Mutating a minibinder against a prevent-host-death protein

The starting design is a 94-residue, four-helix minibinder modelled against the helices and extended C-terminal tail of a prevent-host-death protein from an Actinomycetes bacterium.

Target: MSRITVTIPSSDLSRNPAKAFGLAEESPVRLTRRDGQDLVLMSEQDDNAREELLRLAAELIAVAVDDQGTLVERMVQRFSWMLALDEKAQVACTADLIRSARASFSTGARPLLLSTLDSWRETAEAIALGLDKVPVDWLDEPERVERP

Starting design: MKKKIINTVKKIVRFLIKLALKYLRPIGRLVRIRYEILRELKESPDEEEKINKIVDIVEEYLEEKGLSSFISEDDVLELVNFIVKTVKEVLKEK

Backbone model:
């Protein structure tokens, strides 16, 4: 989730909407008004990322307060894509998500949790969807070739 | 022709995934790196430049993701050797 880095008066939006839209596509923009609350102009993508972060935080809290099963088992129940990972990777993913959640909340504005989740989910999905159907030749012993 | 190039890109990405999982690290932005490798296989002017650019893309990707500090030099060399072999193989069939 991007932080608000630009503040403009609402008159700038009225006078030059294209510039304001361009700024909002890069990061959320605070719009000041003479006689009202500040408003925020942001892309739909940024709004969706903010909602996803909140929903993910709620799911992690639910895992943390649940006392049935191991932590990893509870994580896999919530994040079923983790089933594509072997047990060691499931443990590592769990640790990374919890560590990144602590870091994201401590710093307030960093999307570290979402990027960590996306990386692990994408890894697991690639394993489940693509690798079993396309053979990859791993060498039993490394062969050394030179770059041209 | 396009199918062989796409399969080559998949092989390189599969190698990256298996390498990252050996060190229990995730690999993300797979759409981006697949596109960048595909672009160089199609557009770079010769075999040597294709290989060098793809290796640079992959090495930069590993560094950007913080994987270069976890992955041994021997495993990185094995990845580079795999890229060289696989790219030469697909280009030989043209």
């Amino acid at each position: 989730m991007s932080r608000i880095t630009v503040t403009i008066p609402s008159s700038d939006l009225s006078r030059n909407p294209a510039k304001a839209f361009g700024l909002a596509e890069e990061s959320p923009v605070r719009l000041t008004r003479r006689d009202g609350q500040d408003l925020v102009l942001m892309s739909e993508q940024d709004d969706n990322a903010r909602e996803e972060l909140l929903r993910l935080a709620a799911e992690l809290i639910a895992v943390a307060v649940d006392d049935q099963g191991t932590l990893v088992e509870r994580m896999v129940q919530r994040f079923s894509w983790m089933l594509a990972l072997d047990e060691k990777a499931q443990v590592a993913c769990t640790a990374d998500l919890i560590r990144s959640a602590r870091a994201s909340f401590s710093t307030g504005a960093r999307p570290l949790l979402l990027s960590t989740l996306d990386s692990w989910r994408e890894t697991a999905e690639a394993i489940a969807l693509g690798l079993d159907k396309v053979p990859v030749d791993w060498l039993d012993e490394p062969e050394r070739v030179e770059r041209p | 022709m396009k199918k062989k190039i796409i399969n080559t890109v998949k092989k390189i990405v599969r190698f990256l995934i298996k390498l990252a999982l050996k060190y229990l690290r995730p690999i993300g932005r797979l759409v981006r790196i697949r596109y960048e490798i595909l672009r160089e296989l199609k557009e770079s002017p010769d075999e040597e430049e294709k290989i060098n650019k793809i290796v640079d893309i992959v090495e930069e990707y590993l560094e950007e993701k913080g994987l270069s500090s976890f992955i041994s030099e021997d495993d990185v060399l094995e990845l580079v050797n795999f890229i060289v072999k696989t790219v030469k193989e697909v280009l030989k069939e043209k």

Binder helix 1 lies against target I127, L131 and W138. The following loop and the start of helix 2 meet the target's helices at K88, D96 and the stretch from S119 to T123, while helices 3 and 4 hold the tail, chiefly from E143 to P148. All structures and effects described here come from computation, with nothing measured at the bench. Each variant is made from the template, the best design so far, and mutations are always in the binder.

1. In L24F/L30A/E78L/K85Y, the original L24 rests on target K88 and L30 on E122, while E78 and K85 only graze the tail. The variant ranks far lower than the starting design. It cannot be placed reliably on the target, so there are no new contacts to show which mutation is responsible.

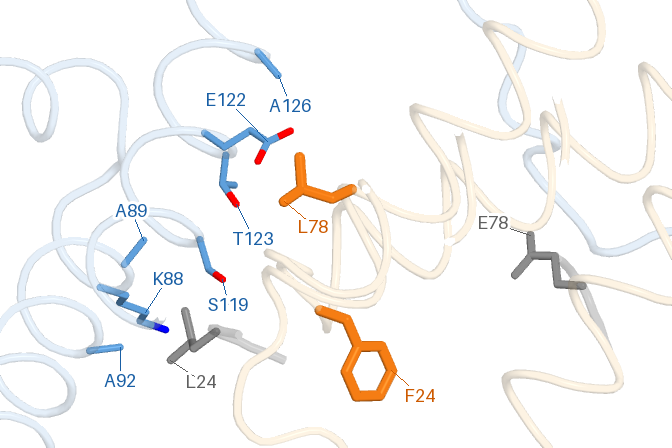
L24F and E78L overlaid on the template's pose near target K88, A89 and E122, with old side chains gray, new ones orange and target residues blue. Dashes in these pictures mark polar contacts in a single prediction; the text goes by what most predictions agree on, which may be fewer bonds.

2. L21K/G28L/L30I/R34F changes the leucines lying on target I127 and E122, a loop glycine near S119, and an arginine with no steady partner. It ranks far lower, with no dependable pose. A charge against hydrophobic I127 could be costly, as could losing glycine's backbone freedom, but neither is tested alone.

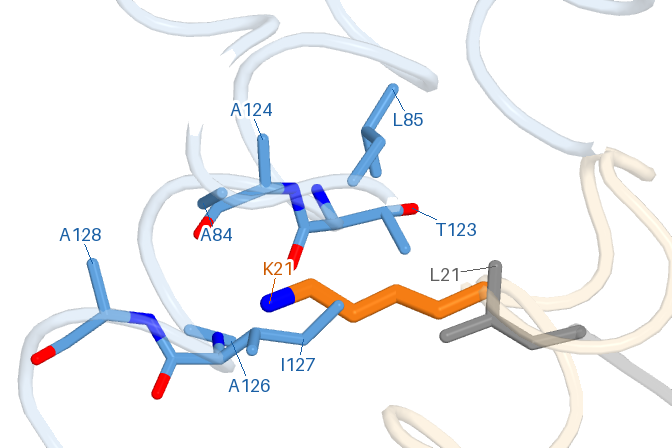
L21K overlaid on the template's pose, near target T123, A126 and I127.

3. F15L/I17V/L30R/N81L alters the packing on target W138, L131 and E122, along with an asparagine that hydrogen-bonds to the backbone of target E143. This variant ranks far below the template, and its placement is uncertain. Smaller side chains on helix 1 and a leucine unable to replace the amide's hydrogen bond may both contribute.

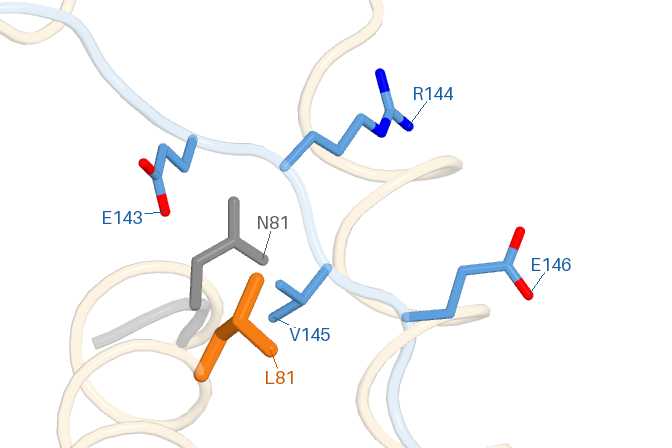
N81L overlaid on the template's pose, beside target E143 to E146.

4. E48Y/V84A acts at the tail, where binder E48 touches target P148 and V84 touches V145. The pair ranks far lower. No convincing complex emerges, so I can only suggest that alanine leaves V145 poorly covered or that tyrosine fits badly beside P148.

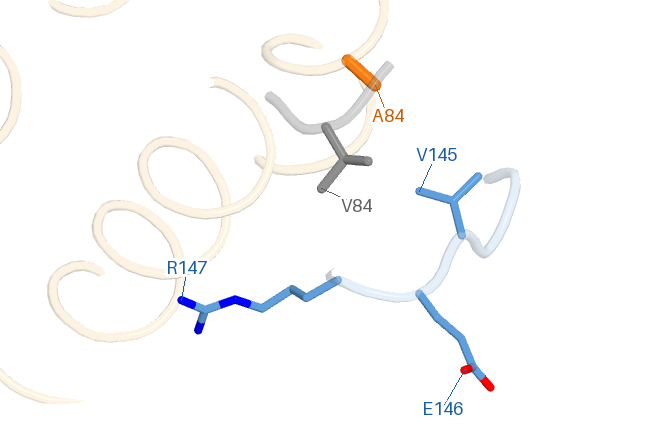
V84A overlaid on the template's pose, beside target V145, E146 and R147.

5. With L30A/E48M/I51Y/L77Y, the residues replaced sit on target E122 (L30), P148 (E48 and I51) and R144 (L77). The result ranks far lower and has no well-defined pose. The tyrosines might crowd the tail, though their effect cannot be separated from the others.

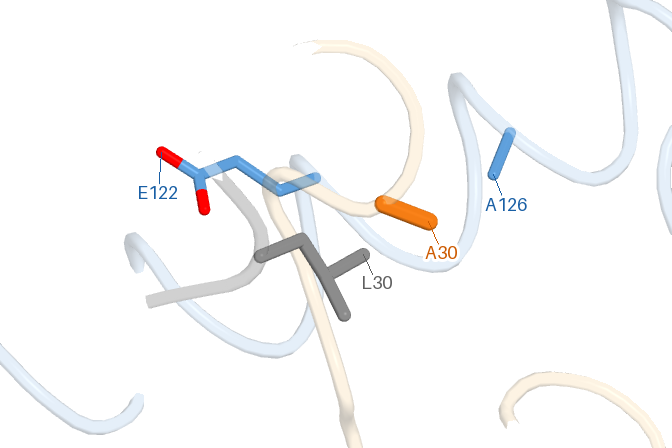
L30A with target E122 and A126.

6. Next comes L30W/K85L/E89K. L30 lies against target E122 and bonds to it through its own backbone, K85 brushes E143, and E89 has no steady contact. The variant ranks higher and becomes the template. W30 hydrogen-bonds to the backbone of E122 and spreads over target E122, E125, A126, L129 and L131, while L85 meets L139 and V145. K89 stays free. Elsewhere, binder E59 gains a salt bridge to R147 and R14 loses its bond to the L131 backbone. The broad indole and the new nonpolar contact with the tail are both plausible sources of the gain.

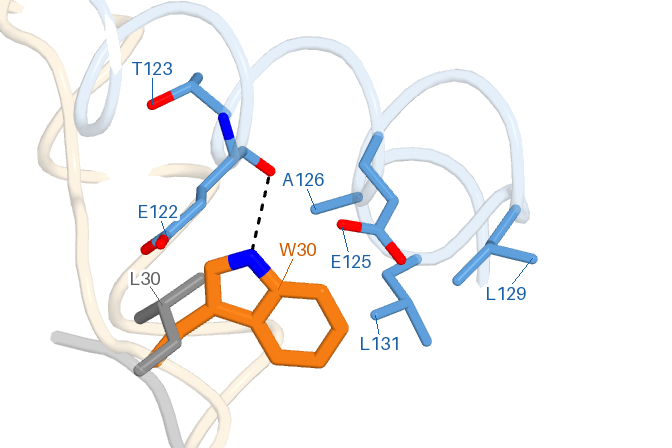
L30W with target E122, E125, A126, L129 and L131.

7. L24Q/I51M replaces the leucine against target K88 and the isoleucine against P148. It ranks far lower than the new template, without a trustworthy pose. Lysine's hydrocarbon stem and proline's ring may prefer branched, nonpolar partners to these more flexible ones.

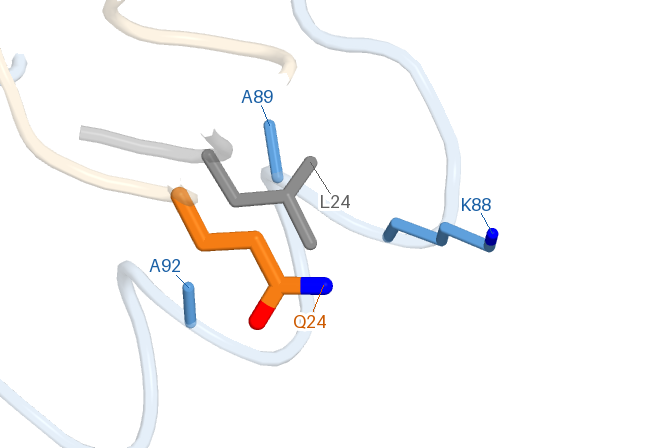
L24Q with target K88, A89 and A92.

8. In I27M/K65G/N81L/L85Q, the old I27 contacts target T123, N81 and L85 both lean on V145, and L85 also reaches L139. K65 is outside the interface. The combination ranks far lower and cannot be positioned with confidence. Glutamine may spoil the nonpolar patch at position 85, and glycine may loosen helix 3.

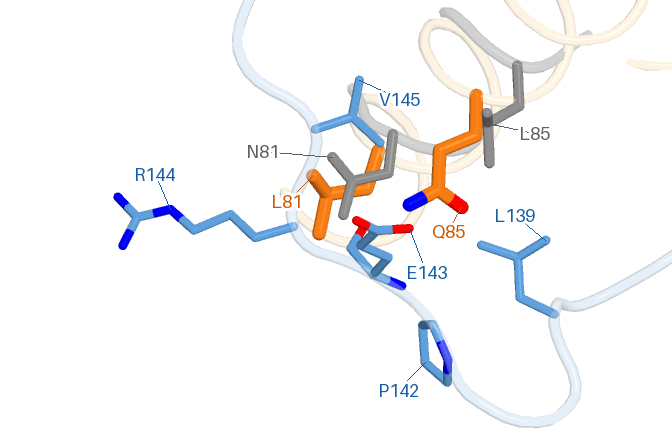
L85Q and N81L overlaid on the template's pose, near target L139, E143 and V145.

9. L24G/W30L removes the side chain on target K88 and returns the tryptophan spanning E122 to L131 to leucine. This ranks far lower. G24 merely skims target A92 and W120, and L30 keeps only E122. On helix 1, I17 and L21 lose their packing, although K10 and R14 pick up target L131 and D132. Lost nonpolar coverage at both mutated sites is the likely cost.

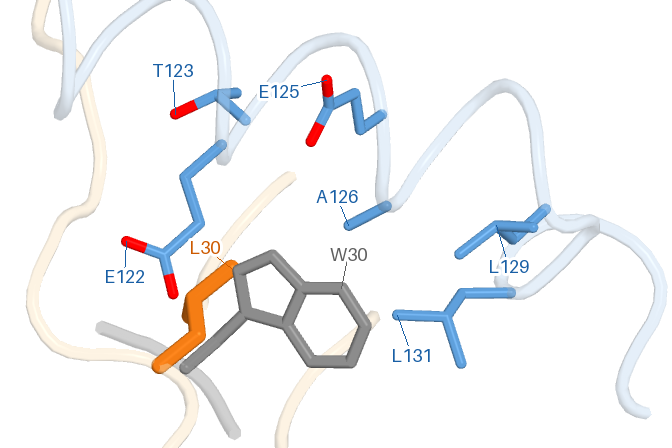
W30L with target E122, A126, L129 and L131.

10. R14W/E59D changes an arginine resting on target L131 and the glutamate paired with R147. The variant ranks far lower, and its contacts are too uncertain to read. Tryptophan may be too bulky here, or the shorter aspartate may fail to reach R147.

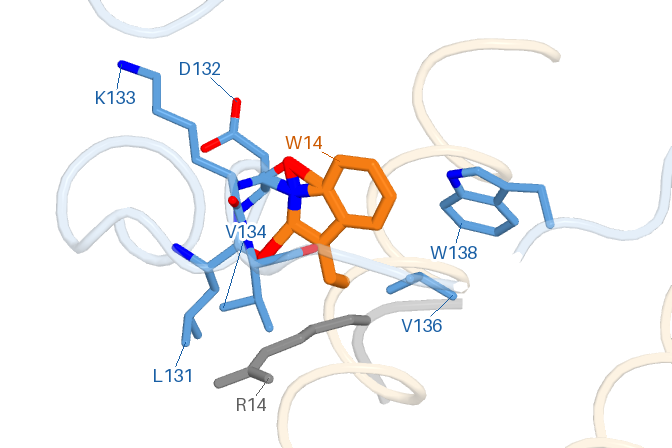
R14W with target L131, D132, V134 and W138.

11. E78Q/N81S/V84I/K88R is confined to helix 4, where N81 and V84 touch target V145 and the other two make no steady contact. It ranks higher, and all four mutations are carried forward. S81 hydrogen-bonds to the backbone of target E143 and V145, I84 extends to R147, and Q78 and R88 only brush the tail. Binder D74 also pairs with R144, and F82 meets P142. An extended strand exposes its backbone, so a small hydroxyl beside a larger hydrophobic residue plausibly suits it, though no single mutation can be credited.

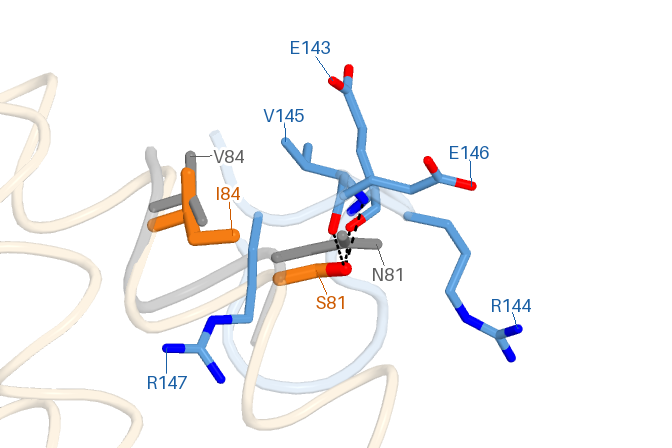
N81S and V84I along target E143 to R147.

12. L24G/R32D/K92N takes the leucine off target K88 and changes two residues without steady partners. It ranks lower. G24 makes only glancing contact with target A92 and W120. Binder Q78 gains a bond to the W138 backbone, but D74 and F82 lose R144 and P142. As the only interface mutation, L24G is the likeliest cause.

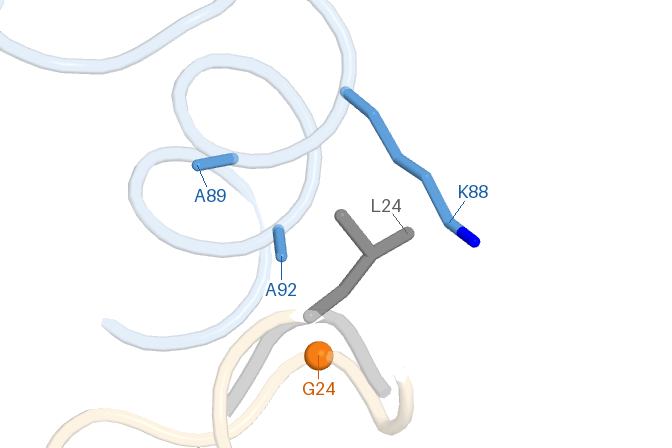
L24G with target K88, A89 and A92.

13. R14A/I17L falls on helix 1. In this template, R14 touches target L131, D132, V134 and L139 and bonds to the backbone of D132 and V134, while I17 lies on L131 and D132. The pair ranks higher and becomes the template. A14 keeps only V134, but L17 adds I127, binder F15 reaches V136, and K18 meets D132 and bonds to the V134 backbone. Some helix 4 packing on the tail is lost. Removing a well-connected arginine can evidently accompany a gain, perhaps because its neighbours settle more closely.

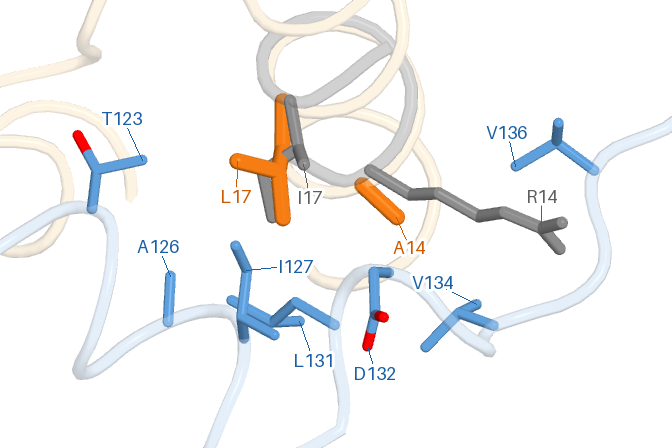
R14A and I17L with target I127, L131, D132 and V134.

14. Of the residues changed in I27L/Y61F/L79V, only I27 engages the target, through a backbone hydrogen bond to T123. The variant ranks about level, and the template stays. L27 keeps that bond, as one might expect of a main-chain interaction, and F61 and V79 remain off the interface. A new bond from binder Q78 to the L139 backbone brings no clear benefit.

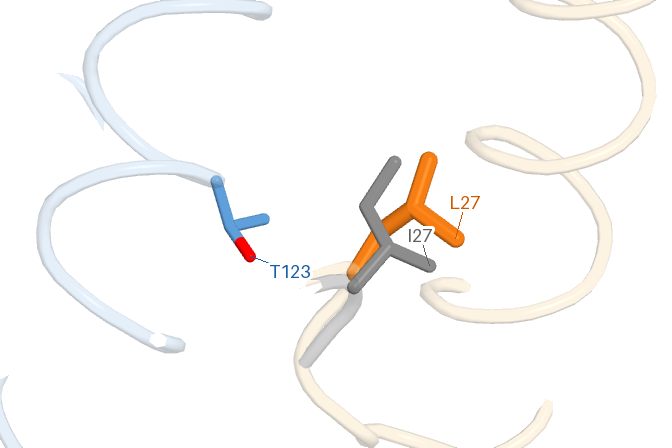
I27L with target T123.

15. V31K/V55I replaces one valine with no steady contact and another lying on target R147. The ranking is essentially unchanged, so neither is kept. K31 forms a salt bridge with target E125, and I55 still covers R147. The new charge pair may barely repay the cost of shedding water.

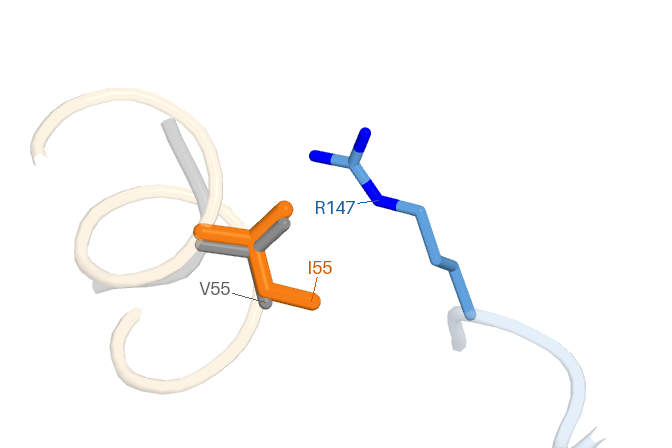
V55I with target R147.

16. In K11I/V13L/I27K, the old K11 and V13 lightly touch the target around V134 and L131, and the I27 backbone bonds to T123. This one ranks far lower. I11 remains marginal and L13 settles on L131, but the backbone bond from position 27 moves to target S119. Despite some new packing, the binder loses the salt bridge from R25 to D96 and contacts from K10 and K18. Since leucine was tolerated at 27, I suspect lysine rearranges the loop, though the helix 1 mutations may contribute.

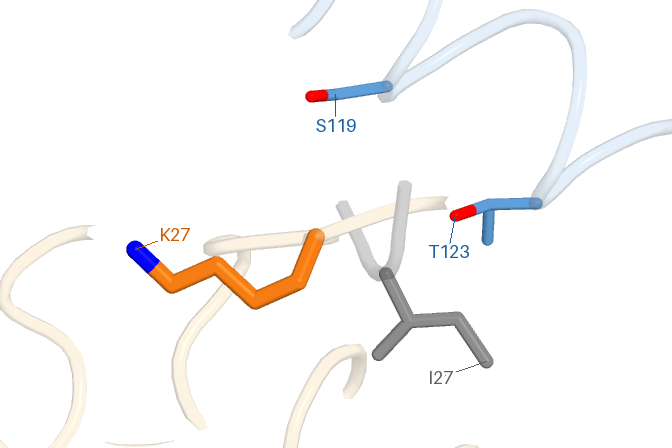
I27K with target S119 and T123.

17. K10R/F15W/R29E/V55P changes K10 on target L131 and V134, F15 on V136 and W138, R29 with its backbone bond to E122, and V55 on R147. It ranks far lower, and the pose shifts. R10 retains only L131, W15 keeps the same partners, E29 disengages and P55 moves to V145. Binder K18 and W30 lose their bonds to the target backbone. Proline may distort helix 3, and glutamate may be repelled by target E122.

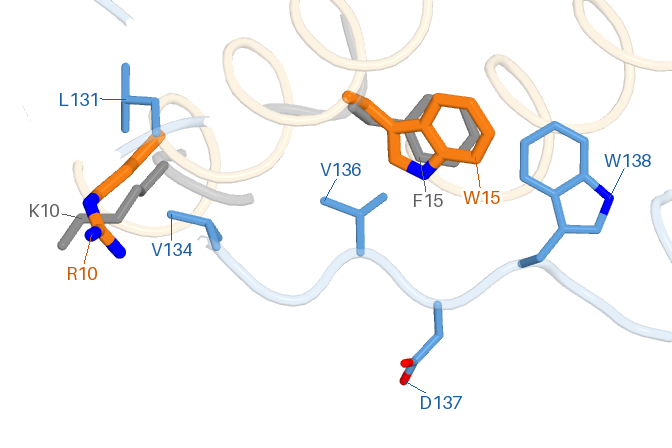
F15W and K10R with target L131, V134, V136 and W138.

The best design is variant 13, which ranks far higher than the start and has a confidently predicted interface. It carries R14A/I17L/L30W/E78Q/N81S/V84I/K85L/K88R/E89K.

Final design: MKKKIINTVKKIVAFLLKLALKYLRPIGRWVRIRYEILRELKESPDEEEKINKIVDIVEEYLEEKGLSSFISEDDVLQLVSFIILTVRKVLKEK

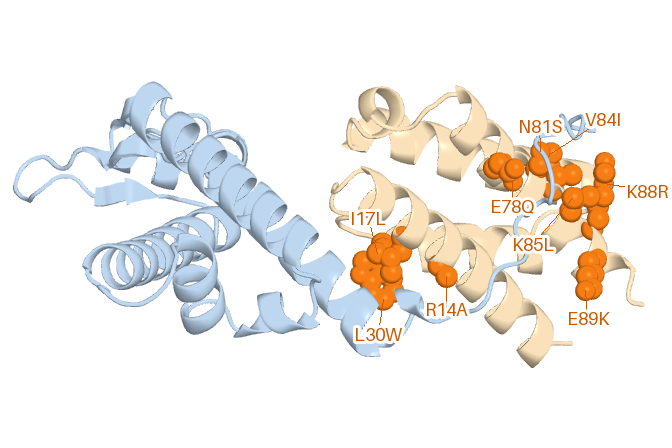
The final complex, with the target pale blue, the binder pale orange and side chains that differ from the start as orange spheres.

Against this target, the predictions favor nonpolar coverage from A126 to W138. The binder supplies it with tryptophan at 30, which also bonds to the target's E122 backbone, and with F15, L17 and L21 beside a small residue at 14. K18 adds a bond to the target's V134 backbone. In the binder's loop, they favor leucine at 24 against target K88, arginine at 25 opposite D96, and isoleucine or leucine at 27, with the main chain bonding to T123 and E122.

Along the tail, the favored arrangement surrounds target V145 with binder S81, I84 and L85, sets acidic D56 and E59 against R147, and keeps E48 and I51 on P148. The serine's packing persists in the final model, whereas its hydrogen bonds are less consistent.

Because every variant combines mutations, what to avoid is inferred: replacing L24, shrinking W30, putting lysine at 21 or 27, placing an acid at 29 near target E122, using leucine at 81, or introducing proline or glycine into helix 3.